# Nanobody variants against DNA repair protein RecO

Target, RecO from Paracoccaceae (possibly a single domain): MLDALGADADWPLMYLRWEMMLLEEIGFGLDLTTCAVTGSREDLAYVSPRSGRAVSRNAAGEWADRLLPLPLCLMGQGGASAGEVADGLRLTGHFLNAWLAPQLGHRPLPEARRRLVELLARAR

Starting nanobody, numbered sequentially along the chain: QVQLVESGGGVVQPGRSLRLSCAASGFTSSTIAMGWYRQAPGKQRELVASIIISSGSTNYADSVKGRFTISRDNSKNTMYLQMNSLKPEDTAVYYCATYVFSGYEDYNYWGQGTQVTVSS

A model of the two together, with the target as the first chain:
């Protein structure tokens, strides 16, 4: 895991995948296989910030601005652009704050993580 | 508050048909979709069929595609599930449900369930 940080440009995606694995391991895994509203596997574009379940674009409708974007890199599709990884880290960060942090005394996520997300968002 | 009452369950032989009904009251503009779930003994509740209120778009579990049809009668606030070619593996308690977005929260309201038993 750490060896990749010195070898190539994929380390932000590897870090995102590590955060996904962390959520899964501690029992807070996201359910990204089907739409929470309709059960469809098609066009999963968002995640419910309350439940961590995917929501399809057609089911989201006008409520899309209240949902978290689901980047394609978490669906096993497309490349891992800086923008996609930033969206992914916003997604994992939301659930780390909502589900894990309360059990750890409500401590904020590390400042270095926030800076990483900002760096990736600027690189687009 | 949303209230959902299922009816139409029963015991039938394989290959026969049933139609479930869900009488709904208390809908708000926040109701996005309706659906039918089922839960067999010892198994997780699974979504069987769904319909988005605004578009009428439907979706079905692979196990029931081509056999089950979801529909709504907006004038009666009633949803139906037509179940054709029933199999023993369709045996379950069937629940009507709504899916609601309210603020930044999403959740389901559930009916009490109706038993469907398919046996020879």
């Amino acid at each position: 895991m750490l060896d990749a940080l010195g070898a190539d440009a994929d380390w932000p995606l590897m870090y995102l995948r590590w955060e996904m694995m962390l959520l899964e391991e501690i029992g807070f895994g996201l359910d990204l296989t089907t739409c929470a509203v309709t059960g469809s596997r098609e066009d999963l574009a968002y995640v419910s910030p309350r439940s961590g379940r995917a929501v399809s674009r057609n089911a989201a409708g006008e409520w899309a601005d209240r949902l978290l974007p689901l980047p394609l890199c978490l669906m096993g599709q497309g490349g891992a652009s800086a923008g996609e990884v930033a969206d992914g880290l916003r997604l994992t960060g939301h659930f780390l704050n909502a589900w894990l942090a309360p059990q750890l005394g409500h401590r904020p996520l590390p400042e270095a993580r926030r800076r990483l997300v900002e760096l990736l968002a600027r690189a687009r | 508050q949303v209230q959902l009452v299922e009816s139409g369950g029963g015991v039938v032989q394989p290959g026969r048909s049933l139609r479930l009904s869900c009488a709904a009251s208390g809908f708000t503009s926040s109701t996005i979709a309706m659906g039918w779930y089922r839960q067999a003994p010892g198994k997780q509740r699974e979504l069987v069929a769904s319909i988005i209120i605004s578009s009428g778009s439907t979706n079905y579990a692979d196990s029931v595609k081509g056999r089950f049809t979801i529909s709504r009668d907006n004038s009666k606030n009633t949803m139906y599930l037509q179940m054709n070619s029933l199999k023993p593996e369709d045996t379950a308690v069937y629940y009507c449900a709504t899916y609601v977005f309210s603020g930044y929260e999403d959740y389901n309201y559930w009916g009490q369930g109706t038993q469907v038993t398919v046996s020879s």

Every structure and binding effect described here was computed, not measured.

## Trial 1: Ser57Leu and Asn59Gly

With Ser57Leu and Asn59Gly in CDR2, predicted affinity fell sharply, and the start remained the running best. Binder Asn59 had hydrogen-bonded to the backbone of target Thr38 and rested against target Thr38 and Ser40, whereas Ser57 had only grazed target Asn58. The variant could not be placed reliably. Losing the Asn59 amide seemed the likelier cause, although the replacements were not separated.

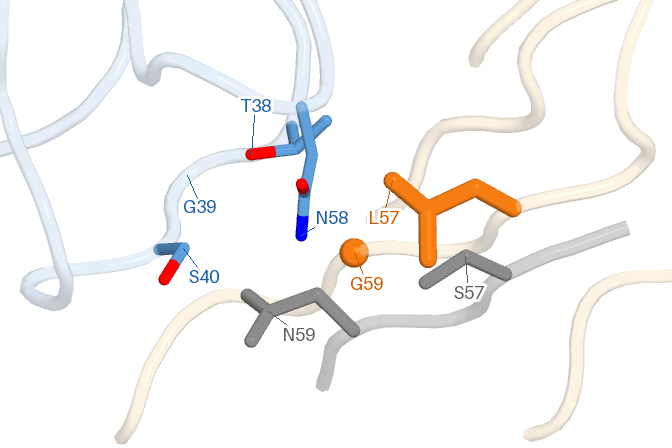
Ser57Leu and Asn59Gly, with old side chains in gray, new ones in orange, and target Thr38, Gly39, Ser40 and Asn58 in blue. Only one of the repeated predictions is pictured each time, with dashes for its possible hydrogen bonds; some don't hold up in repeat predictions, and the text doesn't count them.

## Trial 2: Phe101Pro

Phe101Pro in CDR3 was disfavored by the calculation and was not kept. The phenyl ring had lain against target Trp63 and Leu67, a hydrophobic patch suited to an aromatic partner. No dependable complex emerged with proline, which probably covered less of that patch and may also have bent the loop.

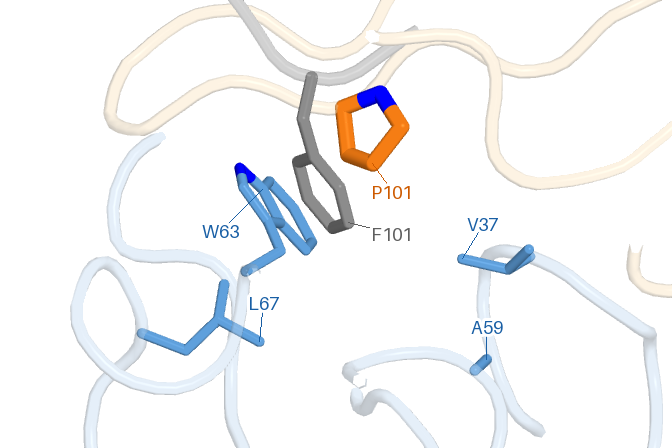
Phe101Pro with target Val37, Ala59, Trp63 and Leu67.

## Trial 3: Asn59Tyr

Asn59Tyr made the nanobody far less likely to bind, by the model, and was dropped. Its position on the target became uncertain. Tyrosine can donate a hydrogen bond, but its hydroxyl lies much farther out than the asparagine amide and presumably could not meet the backbone of target Thr38 in the same way.

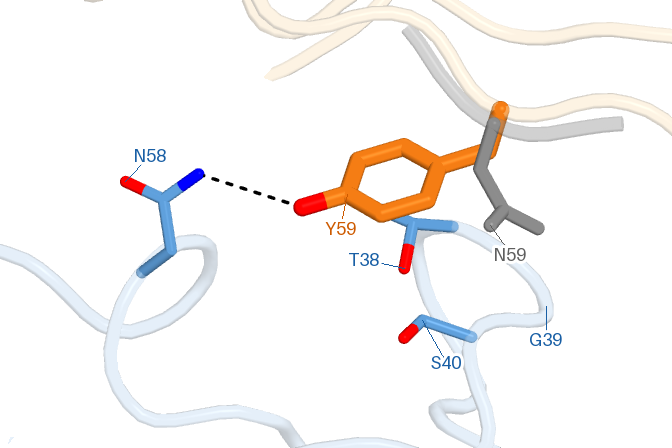
Asn59Tyr beside target Thr38, Gly39, Ser40 and Asn58.

## Trial 4: Asn59Ser

Computed binding went down steeply with Asn59Ser, so asparagine stayed. There was no trustworthy arrangement from which to read new contacts. Serine is polar but shorter, and it may have been unable to reach the backbone of target Thr38 or fill the space beside target Ser40.

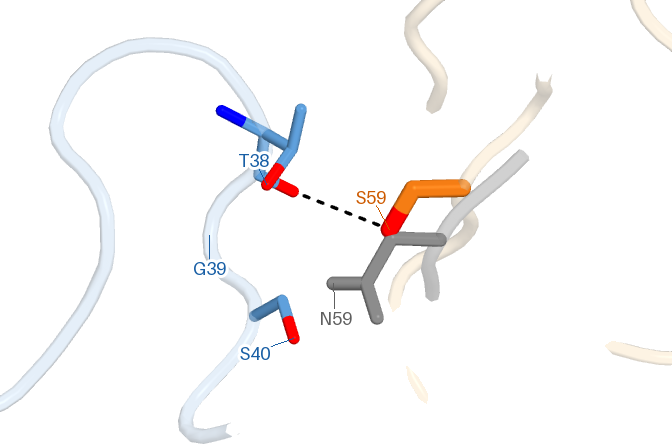
Asn59Ser with target Thr38, Gly39 and Ser40.

## Trial 5: Asn59Trp

Asn59Trp brought a large decrease in predicted affinity and was set aside. The complex was again poorly defined. The bulky indole probably did not fit where the compact amide had met target Thr38 and Ser40.

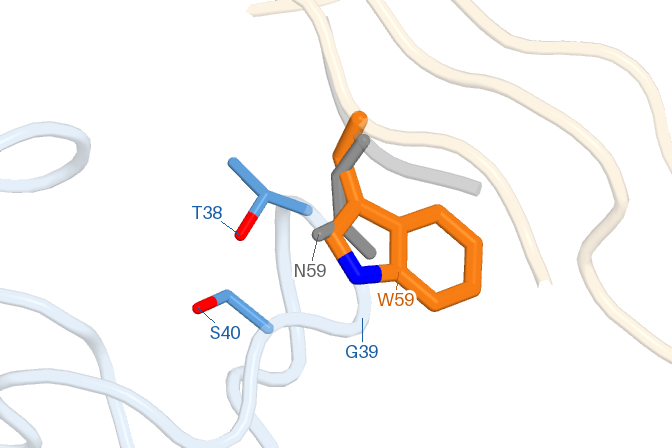
Asn59Trp next to target Thr38, Gly39 and Ser40.

## Trial 6: Ser50Thr and Asn59Arg

The CDR2 pair Ser50Thr and Asn59Arg was strongly disfavored by the calculation, and neither was kept. Both original residues had touched target Thr38 and hydrogen-bonded to its backbone, while the variant had no clear placement. Threonine added a methyl group next to the hydroxyl, and arginine brought length and positive charge. Either could have disturbed the fit.

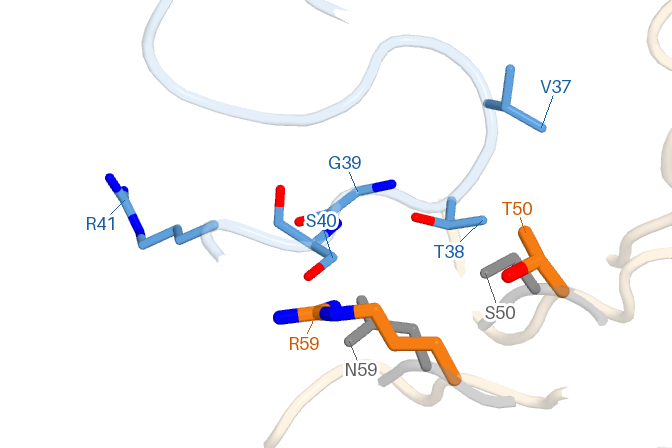
Ser50Thr and Asn59Arg with target Val37, Thr38, Gly39, Ser40 and Arg41.

## Trial 7: Ser57Ile and Asn59Ser

When Ser57Ile was combined with Asn59Ser, predicted affinity decreased, leaving the running best unchanged. The drop was milder than with Asn59Ser alone, so an isoleucine near target Asn58 may have partly offset the loss of the amide at target Thr38. The modelled complex was too uncertain to show how.

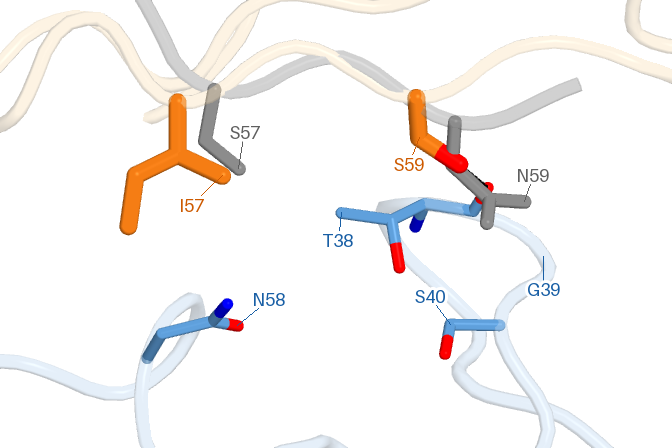
Ser57Ile and Asn59Ser near target Thr38, Gly39, Ser40 and Asn58.

## Trial 8: Glu105Asp

Glu105Asp in CDR3 left computed binding about the same, and the start remained the running best. Glutamate had leaned on target Arg50 and formed a salt bridge with it. The shorter aspartate kept the contact and the negative charge but lost the bridge, which suggested that close ion pairing mattered little in this setting.

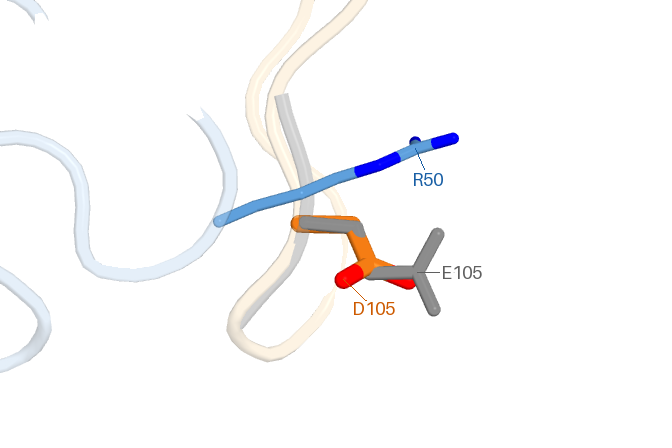
Glu105Asp beside target Arg50.

## Trial 9: Ser50Leu

Predicted affinity fell a long way with Ser50Leu, which was discarded. The binder's serine had sat against target Thr38, hydrogen-bonded to its backbone. Leucine has no hydroxyl and needs more room, so it probably removed that bond and crowded the target loop, though no reliable structure confirmed this.

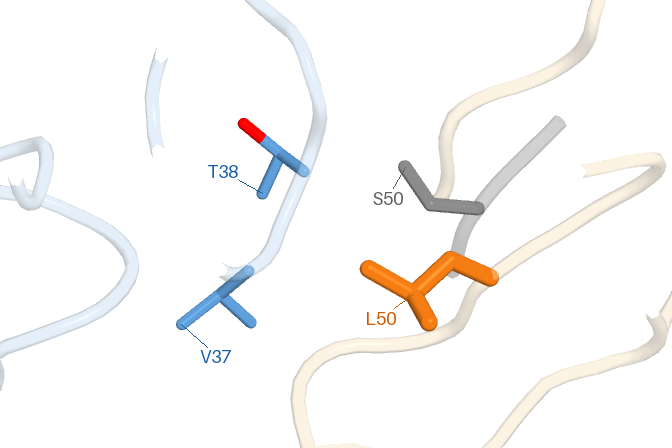
Ser50Leu with target Val37 and Thr38.

## Trial 10: Ile32Val

With Ile32Val in CDR1, predicted affinity rose, and the variant became the running best. Valine lay against target Trp63 as isoleucine had, and binder Phe101 gained a contact with target Val37. Trimming one carbon may have let the phenyl ring settle further into the hydrophobic patch.

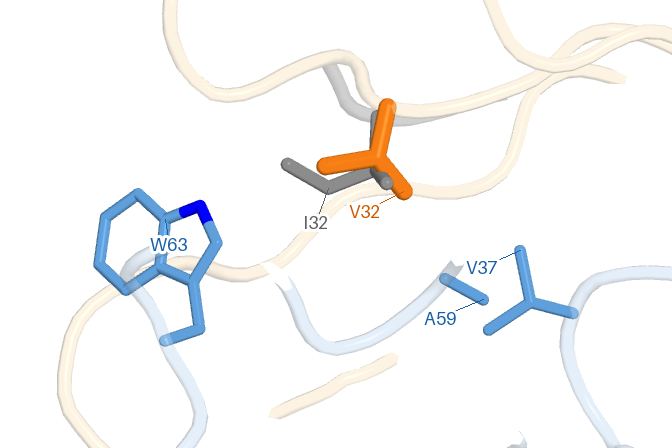
Ile32Val near target Val37, Ala59 and Trp63.

## Trial 11: Asp106Pro

Asp106Pro, made in CDR3 of the Val32 design, sent computed binding far down and was not kept. Aspartate had hydrogen-bonded to Ser48 in a target strand. Proline offers no polar side chain and restricts the backbone, and either property could explain why the variant found no well-defined position.

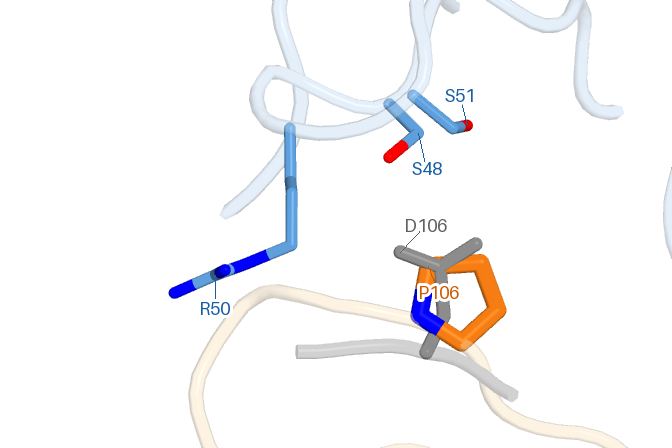
Asp106Pro with target Ser48, Arg50 and Ser51.

## Trial 12: Tyr104Phe

Predicted affinity was essentially unchanged by Tyr104Phe in CDR3, so tyrosine stayed. Either ring rested against Arg66 in a target helix, suggesting that the hydroxyl contributed little. The backbone hydrogen bond from binder Gly103 to that arginine disappeared at no evident cost.

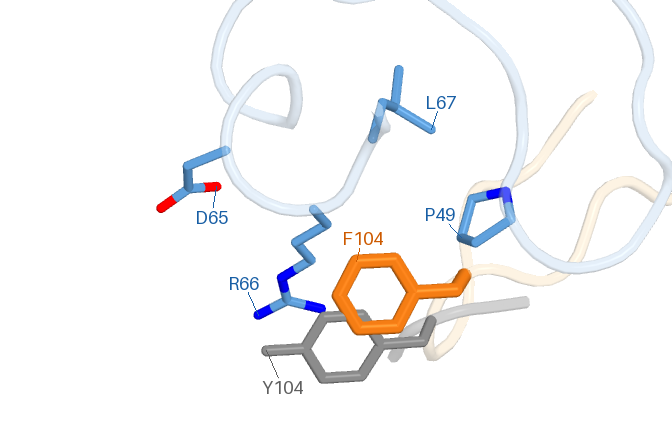
Tyr104Phe among target Pro49, Asp65, Arg66 and Leu67.

## Trial 13: Ser50Leu

Ser50Leu, now on the Val32 background, was heavily disfavored by the calculation and again discarded. As before, the nanobody could not be positioned with confidence. The change in CDR1 had apparently not relieved the need for a small hydrogen-bonding residue against target Thr38.

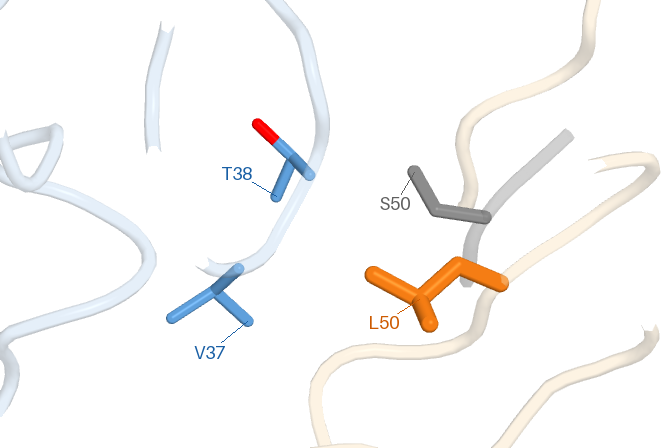
Ser50Leu beside target Val37 and Thr38.

## Trial 14: Ser55Asn

Ser55Asn in CDR2 increased predicted affinity and joined Val32 in the running best. Serine had made no consistent contact, whereas the longer asparagine hydrogen-bonded to Asn58 in a target helix. Binder Ser57 also gained a hydrogen bond to that residue, whose amide can both donate and accept. These gains seemed to outweigh the loss of the salt bridge between binder Asp62 and target Arg41.

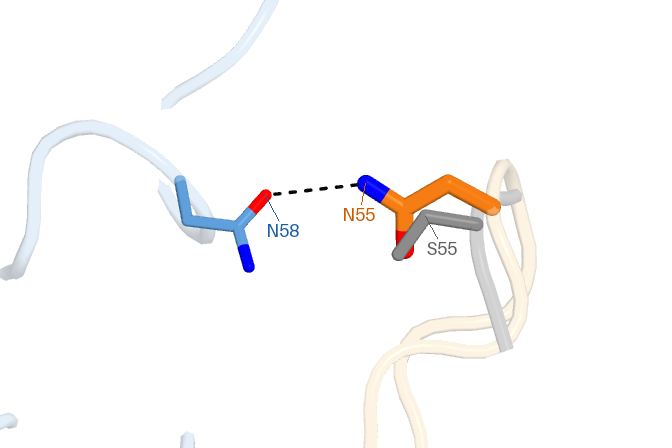
Ser55Asn with target Asn58.

## Trial 15: Ala33Glu and Ile52Thr

Carrying Ala33Glu in CDR1 and Ile52Thr in CDR2, the nanobody was much less likely to bind, by the model, and the running best stood. Binder Ala33 had only brushed target Val37, while Ile52 had nestled against target Thr38, Asn58 and Ala59. The new contacts could not be established. A charge beside the target valine, a smaller and more polar residue at binder position 52, or both may have been responsible.

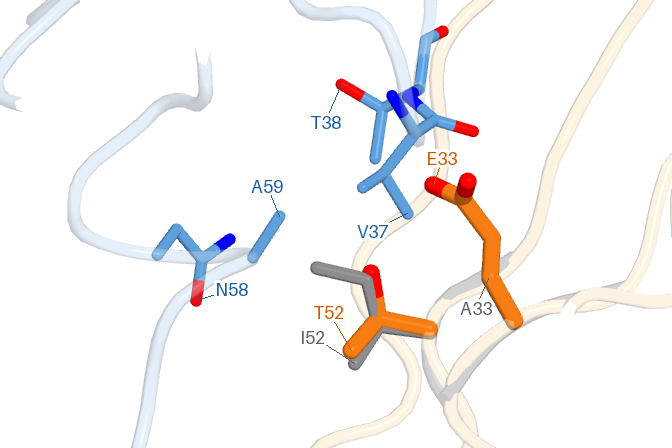
Ala33Glu and Ile52Thr, overlaid on the earlier design's pose, with target Val37, Thr38, Asn58 and Ala59.

## Trial 16: Asp106Thr

Computed binding went down with Asp106Thr, and aspartate was retained. Threonine preserved the hydrogen bond to target Ser48 and added a backbone hydrogen bond to target Arg50, but binder Phe101 lost its contact with target Val37. That loss, or the removal of a negative charge near the arginine, may have cost more than the new bond returned.

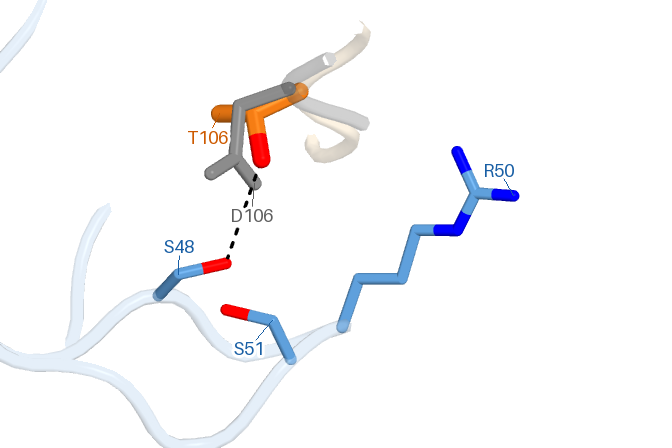
Asp106Thr next to target Ser48, Arg50 and Ser51.

## Trial 17: Ser30Gly and Glu105Asp

Together, Ser30Gly in CDR1 and Glu105Asp in CDR3 were favored by the calculation, and both entered the running best. Glycine, like serine, only skimmed target Trp63. Aspartate this time kept both the contact and the salt bridge with target Arg50, while binder Val32 no longer lay against target Trp63. These contacts did not explain the gain. Glu105Asp alone had been neutral, but on an earlier background, so neither replacement could be credited separately.

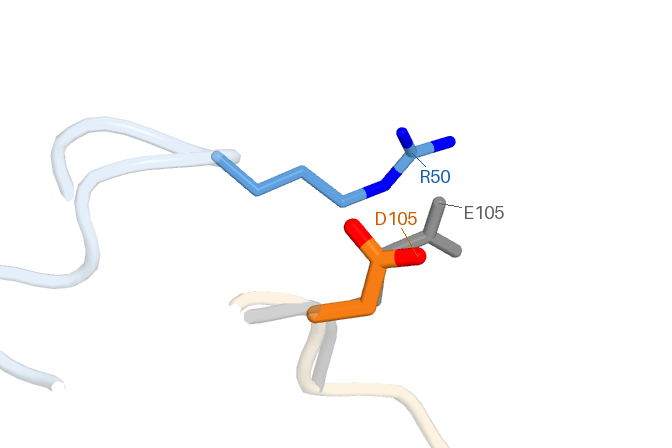
Glu105Asp with target Arg50.

## Trial 18: Ser29Thr

After Ser29Thr in CDR1, predicted affinity held roughly steady, and the replacement was not adopted. Both residues made only glancing contact with target Trp63, so the extra methyl group probably had little to act on. Binder Asp105 lost its close packing against target Arg50 without an apparent penalty.

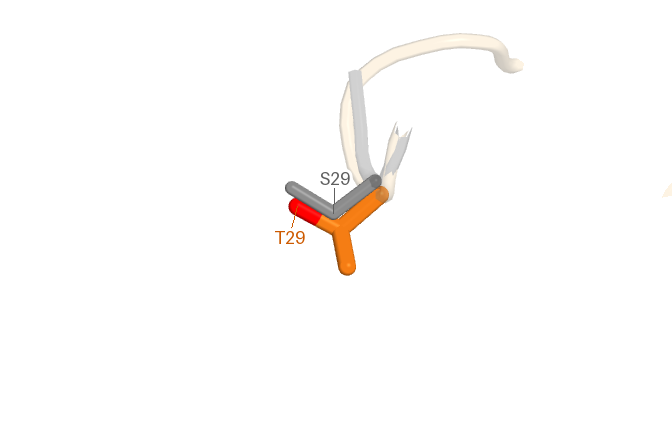
Ser29Thr, with no target residue near enough to be drawn.

## The overall best design

The best variant carried Ser30Gly, Ile32Val, Ser55Asn and Glu105Asp, and its predicted affinity was far above that of the start. Its interface was modelled with confidence and once more included the salt bridge between binder Asp62 and target Arg41.

Final sequence: QVQLVESGGGVVQPGRSLRLSCAASGFTSGTVAMGWYRQAPGKQRELVASIIISNGSTNYADSVKGRFTISRDNSKNTMYLQMNSLKPEDTAVYYCATYVFSGYDDYNYWGQGTQVTVSS

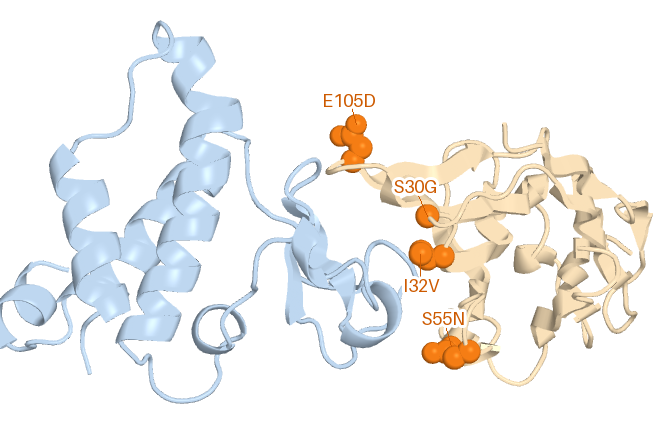
The whole final complex, with the target in pale blue, the binder in pale orange and side chains that differ from the start as orange spheres.

## What the predictions favored

At the target's Thr38 loop, the predictions favored compact polar side chains able to hydrogen-bond to the backbone, specifically binder Ser50 and Asn59, with hydrophobic Leu47 and Ile52 alongside. Nearby, an amide at binder position 55 was preferred to serine and, together with binder Ser57, engaged target Asn58.

Aromatic residues covered the nonpolar surfaces. Binder Phe101 met target Val37, Trp63 and Leu67, and Tyr99, which was never varied, met target Ala36 and Val37. Valine was preferred to isoleucine at binder position 32, and either tyrosine or phenylalanine served at 104 against target Arg66. Near target Ser48 and Arg50, the calculation accepted either acid at binder position 105 and preferred aspartate at 106.

The predictions argued against shrinking or enlarging binder Asn59, placing leucine at 50, putting proline at 101 or 106, and combining a charge at 33 with a polar residue at 52.